# Interface edits in a nanobody against Synechocystis ssl3177

The site on ssl3177, an uncharacterized protein from Synechocystis sp., posed a problem of mixed chemistry. Aromatic rings lay among acidic and basic side chains and stretches of exposed backbone, so a binder had to cover nonpolar surface while replacing the hydrogen bonds that neighboring polar groups made with water.

Target sequence: MMAQSATFYGNQFVGRKMANGQVYNHGRMVAAHPSLPLGTRVRVTNRRTGKSVVVTVSDRCNCSIDLSRSAFQQIANPRKGRVPVSITRL

Starting nanobody, 123 residues: EVQLVESGGRLVRTGGSLRLSCAASGFTFSSPSIGWFRQAPGKEREVVAAIDGRRGLTTHASFVKGRFTISRDNAKNTVYLQMNSLKPEDTAVYYCAATLHHNAENEGAYDYWGQGTQVTVSS

Co-folded model of the target and the binder:
């Protein structure tokens, strides 16, 4: 089974509106996902370490998942840039 | 199918200028962010500049401050890197790359890469 991967939002997106109409900042526990309904809560688990974070799907991407920076930091060092994850809908 | 084709790399003298082009195709339902990266012999690849796909916001690495400018022509699906005041330390293979993720400064977010174009700056 092919593992999904997560990245995180860059600084240039701070202050910009997400697909749900809310303004992005790094402290929100949110994510961009290609297809899950906005408002969906998911647990994102780093497959290498087992660390996880719960986020609300609030934005769109053509990607597996983009986490807010604070959410990504709970499961990986941002220097990694990208980590393999699993995504579980709550 | 996604394709990125760089062009414009060549030999120039110190102080000269050069414009690189990146022709992007195959992004039918999205507006990717485009980044220029470079890799000099024996060094790690590094981001030079990036332009956000949806709003056109640009970023530039501090080591090219004021000398390089990224821009986009949406009608031609082409991104440019204008390089002025070139120095020998700018000698590298320059790559354009594309990401659909929300982080154009993160090399790890880029899934689509061109083949590279050589820029050589002579004394």

All structures and outcomes were computed predictions, not measurements. Each mutant was built from, and compared with, the best design at that point, called the parent sequence. Every edit lay in one of the binder's recognition loops, CDR1, CDR2 or CDR3.

## Asn103Ile

Binder Asn103, in CDR3, hydrogen-bonded to the backbone of target Phe8 and rested against target Tyr9 and Gly10. The Asn103Ile mutant was predicted to bind far less avidly than the parent sequence. No reliable pose emerged, possibly because the branched hydrocarbon could not replace the amide's hydrogen bond.

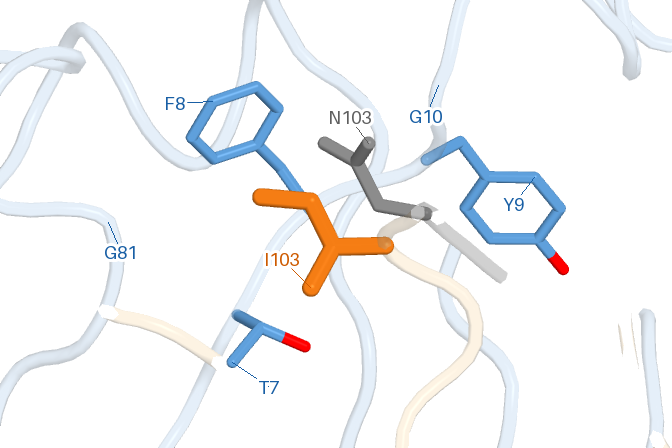
Asn103Ile near target Phe8, Tyr9 and Gly10, with the old side chain gray, the new one orange and target residues blue. Dashes in these pictures mark polar contacts in a single prediction; some don't hold up in repeat predictions, and the text doesn't count them.

## Asn103Met

Asn103Met put a flexible thioether in place of the same amide beside target Phe8. Of the two, the parent sequence was by far the better predicted binder. The mutant could not be placed with confidence, suggesting that flexibility was no substitute for a short polar side chain.

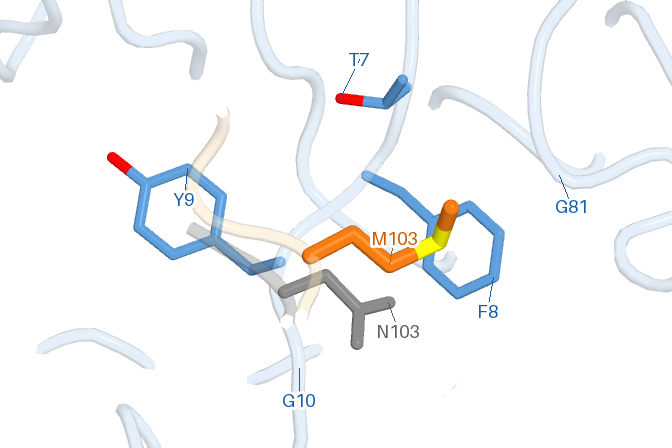
Asn103Met beside target Phe8, Tyr9 and Gly10.

## Asp52Thr

Asp52Thr removed the CDR2 carboxylate that formed a salt bridge with target Arg16. The mutant was modelled to bind much like the parent sequence and was not kept. Thr52 lay against target Gln12, while binder His102 and Ala104 gained hydrogen bonds to the target. These may have offset the lost charge pair, as may the separation of binder Arg55 from the like-charged target Arg16.

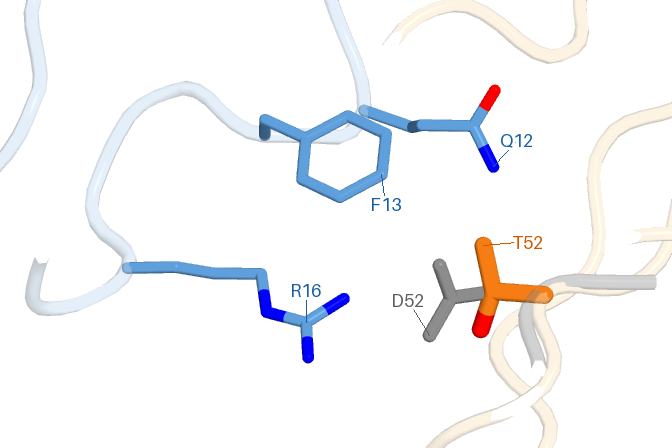
Asp52Thr with target Gln12, Phe13 and Arg16.

## His101Ile

Binder His101, in CDR3, hydrogen-bonded to target Thr7, Asp66 and Arg82 and contacted target Cys63. His101Ile was predicted to render the binder far less potent than the parent sequence. The complex became uncertain, probably because an aliphatic group could not satisfy the polar partners of the imidazole ring.

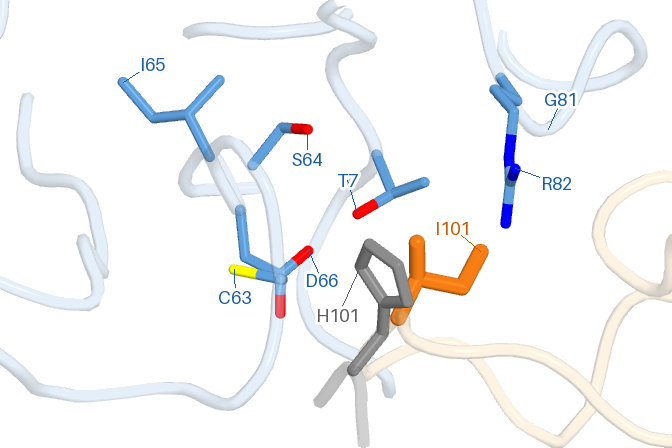
His101Ile among target Thr7, Cys63, Asp66 and Arg82.

## Ala104Leu

Ala104Leu enlarged a CDR3 residue that only grazed target Gln12. The mutant was expected to bind slightly more avidly and became the parent sequence. Leu104 settled against that glutamine, and binder Asp52 and Leu57 gained contact with target Phe13. The added packing probably helped, although the Asp52 salt bridge and some packing by binder Asn103 were lost, which may have limited the gain.

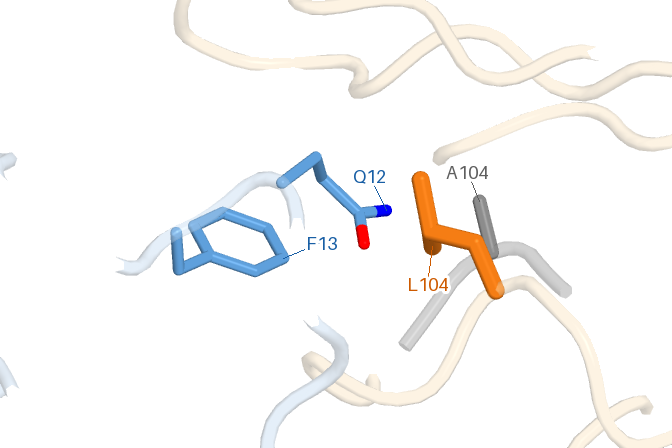
Ala104Leu beside target Gln12 and Phe13.

## Asn103Trp

Asn103Trp introduced an indole where the asparagine now lay against target Phe8 and bonded to its backbone through both main chain and side chain. Between the two, the prediction strongly favored the parent sequence. No dependable binding geometry was found. The large ring probably could not reproduce the close approach of the small amide.

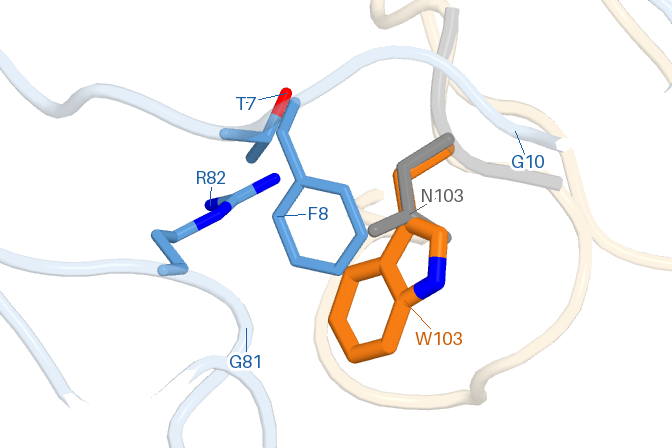
Asn103Trp near target Thr7, Phe8 and Gly10.

## Leu100Thr + Glu105Asp + Gly108Gln

Within CDR3, Leu100 contacted target Asn62, Glu105 had no stable partner, and the Gly108 backbone hydrogen-bonded to target Arg82. With all three edits, the binder was predicted to hold the target far more tightly, and this mutant became the parent sequence.

Thr100 added a hydrogen bond to the backbone of target Asn62, the shorter Asp105 bonded to target Gln12, and Gln108 lay along target Gly81 and Arg82 while keeping the backbone bond. Binder Leu104 also reached target Phe13, although binder His101 lost contact with target Arg82. Better polar pairing plausibly contributed, but no edit could be credited individually.

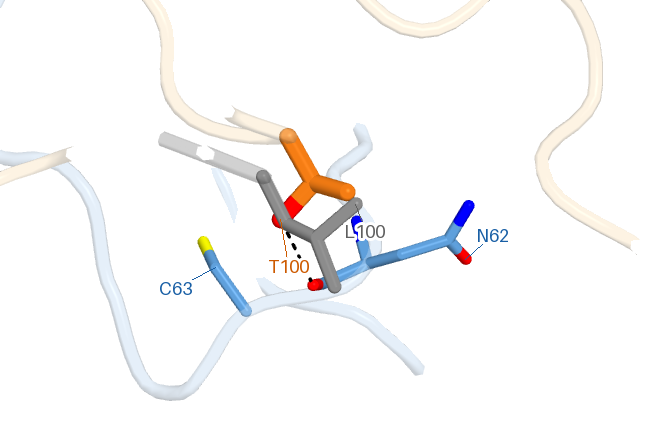
Leu100Thr with target Asn62 and Cys63.

## His102Arg

Binder His102, in CDR3, nestled against target Tyr9, Phe13 and Cys61 and hydrogen-bonded to target Gly10 and Asp66. His102Arg was computed to make the binder far less potent than the parent sequence. Arg102 formed a salt bridge with target Asp59, but the side-chain bond to target Asp66 disappeared, and binder Asn103 lost its hold on target Phe8, Tyr9 and Gly10. The longer side chain apparently gained its charge pair at its neighbor's expense.

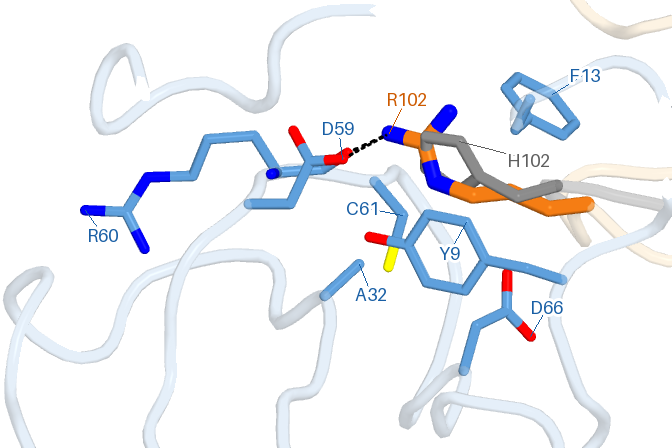
His102Arg among target Tyr9, Phe13, Asp59 and Asp66.

## Asn106Gln

Asn106Gln lengthened a CDR3 amide that touched target Gly81 and bonded to its backbone. The mutant was predicted to bind less avidly than the parent sequence. Gln106 lay against target Phe8 instead, and binder Asn103 lost packing. The extra methylene probably carried the amide out of register with its backbone partner.

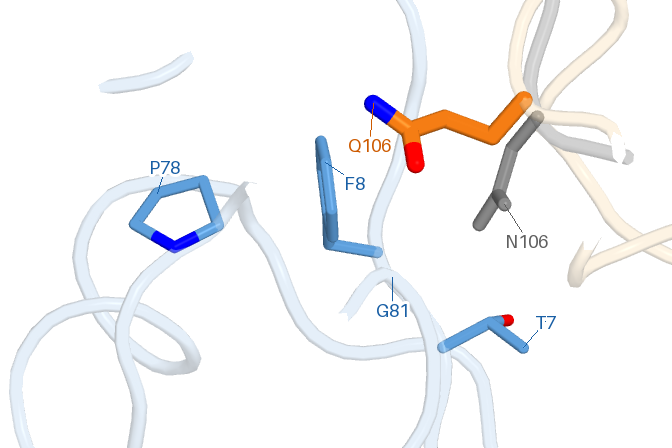
Asn106Gln near target Phe8 and Gly81.

## Asp52Ile + Arg54Phe + Asn103Tyr

In the parent sequence, Asp52 touched target Phe13 and again paired with target Arg16, Arg54 in CDR2 had no steady contact, and Asn103 bonded to the backbone of target Phe8. Of the two designs, the parent sequence was the better predicted binder by a wide margin. The mutant's placement was unresolved. Loss of Asn103 could have sufficed, given the earlier substitutions there, but the CDR2 edits may have contributed.

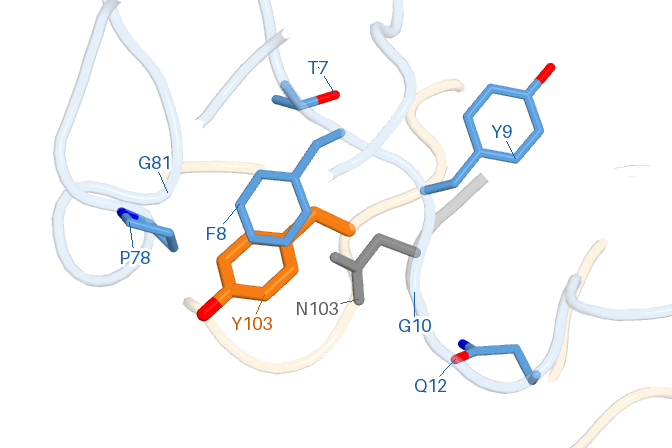
Asn103Tyr beside target Phe8, Tyr9 and Gly10.

## Leu104Ala + Asn106Tyr + Ala109Asp

Binder Leu104 covered target Gln12 and Phe13, Asn106 bonded to target Gly81, and Ala109 brushed target Thr7 and Arg82. Modelled binding with these CDR3 edits was far looser than for the parent sequence, with no trustworthy pose. Removing both the leucine's packing and the amide's hydrogen bond was a plausible cause, and the effect of the added charge could not be separated.

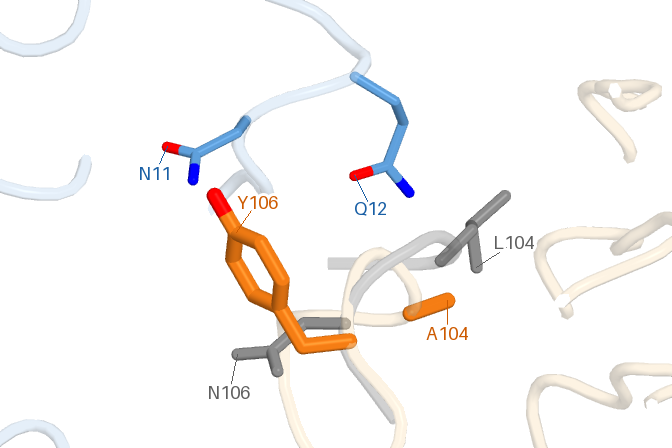
Asn106Tyr and Leu104Ala with target Asn11 and Gln12, the old binder laid onto the new pose.

## Leu57Thr

Leu57Thr placed a small hydroxyl-bearing residue at a CDR2 position that leaned on target Gln12. The edit was predicted to render the binder slightly more potent and was carried into the parent sequence. Thr57 hydrogen-bonded to target Arg16, with no other contacts changing. A hydroxyl that could accept a bond from the guanidinium group may have suited this position better than a hydrocarbon.

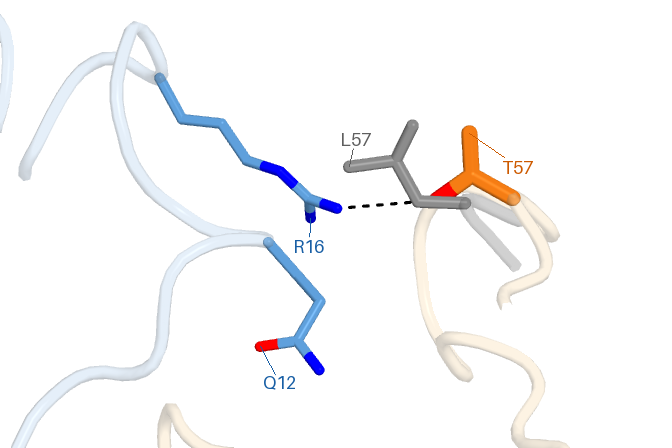
Leu57Thr with target Gln12 and Arg16.

## Phe29Tyr + Ser30Gln + Gln108Asp

In CDR1, Phe29 contacted target Asn62 and Ser30 had no regular partner, while Gln108 in CDR3 lay along target Gly81 and Arg82. The mutant was expected to bind less avidly than the parent sequence. Tyr29 scarcely reached the target, Gln30 stayed free, and Asp108 bonded to the backbone of target Gly81 without forming a salt bridge to target Arg82. Reduced packing and loss of the binder Thr57 hydrogen bond may together have outweighed the gains.

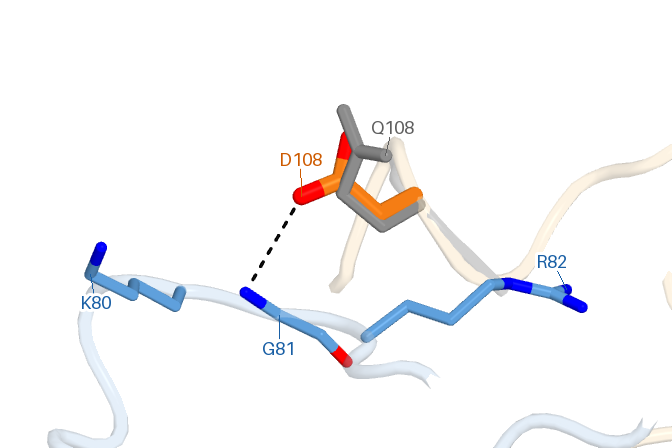
Gln108Asp beside target Lys80, Gly81 and Arg82.

## Thr100Gln

Thr100Gln extended the residue that touched target Asn62 and bonded to its backbone. Neither design was clearly the better predicted binder, so the parent sequence stood. Gln100 preserved both interactions, suggesting that polar side chains of different lengths could serve here.

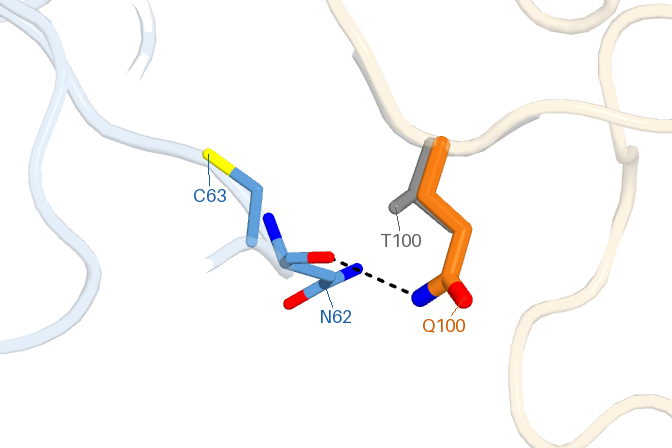
Thr100Gln with target Asn62 and Cys63.

## Arg55Tyr + His102Arg + Asp105Glu

Binder Arg55, in CDR2, sat against the like-charged target Arg16, His102 bonded to target Asp66, and Asp105 bonded to target Gln12. With these edits, the binder was predicted to hold the target far more loosely than the parent sequence did.

Tyr55 contacted target Phe13 and Arg16 and bonded to the backbone of target Lys17, whereas Glu105 had no stable partner. Arg102 again paired with target Asp59, and binder Asn103 again lost its bond to target Phe8. His102Arg had been strongly unfavorable alone and was the likeliest cause, leaving the value of Tyr55 unknown.

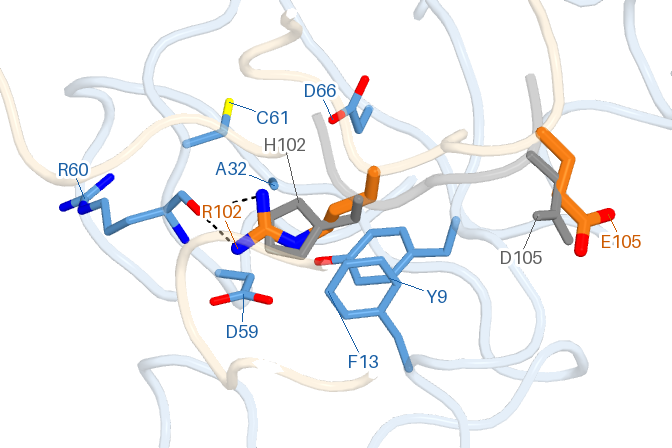
His102Arg and Asp105Glu with target Tyr9, Phe13, Asp59 and Asp66.

## Gln108Ala

Gln108Ala trimmed the side chain lying along target Gly81 and Arg82. The edit was computed to leave the binder about as potent as the parent sequence and was not adopted. Ala108 retained that packing and the backbone hydrogen bond to target Arg82, so the glutamine amide appeared dispensable.

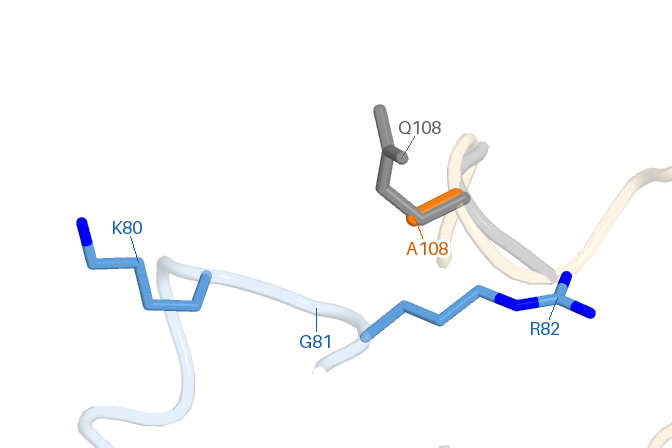
Gln108Ala beside target Lys80, Gly81 and Arg82.

## Asn106Ser + Ala109Tyr + Asp111Tyr

In CDR3, Asn106 bonded to target Gly81, Ala109 lightly touched target Thr7 and Arg82, and Asp111 formed a salt bridge with that arginine. The mutant was predicted to bind far less avidly than the parent sequence and could not be positioned reliably. A shortened polar side chain, a lost charge pair and crowding by the new rings were all possible causes.

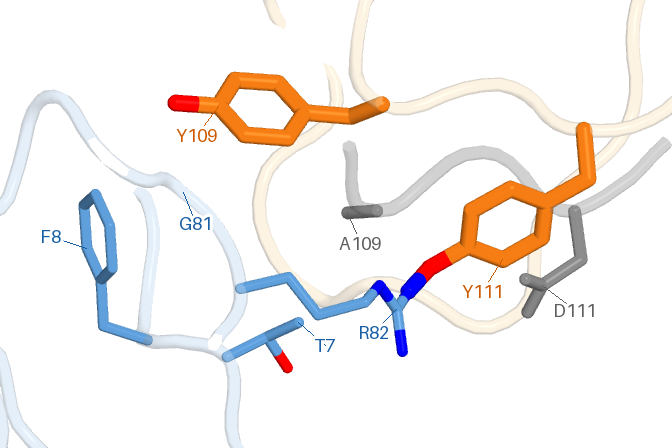
Asp111Tyr and Ala109Tyr near target Thr7, Phe8, Gly81 and Arg82.

## The retained edits and what the predictions favored

The best design carried Leu57Thr + Leu100Thr + Ala104Leu + Glu105Asp + Gly108Gln. Its interface was modelled with confidence, and its predicted binding was far better than that of the starting nanobody.

Final sequence: EVQLVESGGRLVRTGGSLRLSCAASGFTFSSPSIGWFRQAPGKEREVVAAIDGRRGTTTHASFVKGRFTISRDNAKNTVYLQMNSLKPEDTAVYYCAATTHHNLDNEQAYDYWGQGTQVTVSS

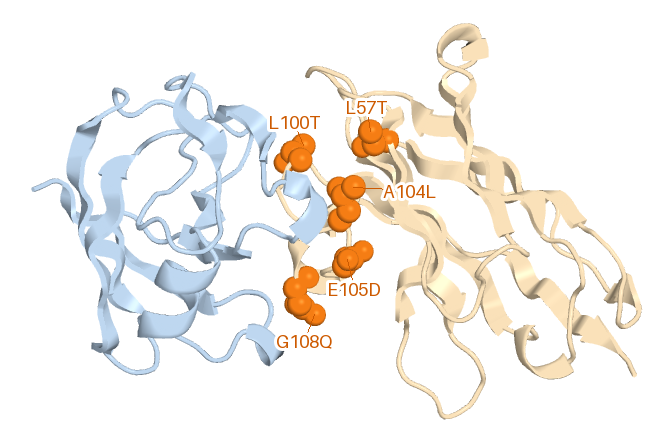
The final complex, with the target pale blue, the binder pale orange and side chains that differ from the start as orange spheres.

The predictions favored an interface carried by closely fitted polar residues in CDR3. At its center, binder His101 and His102 hydrogen-bonded to target Asp66, while the short amides of binder Asn103 and Asn106 met the target backbone at Phe8 and Gly81. Every mutant that altered any of these four residues fared worse.

Around this core, the predictions slightly favored leucine at binder position 104, against target Gln12 and Phe13, and threonine at 57, facing target Arg16. A hydrogen-bonding side chain at 100, aspartate at 105 and a packing residue at 108 were favored as a group, with glutamine tolerated at 100 and alanine at 108. Binder Asp111 paired with target Arg82 but was never edited alone, whereas the Asp52 salt bridge appeared replaceable in the starting design.

The predictions argued against hydrophobic or bulky residues at binder position 103, isoleucine at 101, a longer amide at 106, and arginine at 102 despite its new salt bridge. They favored keeping the central hydrogen bonds intact and adding modest packing and polar contacts around them.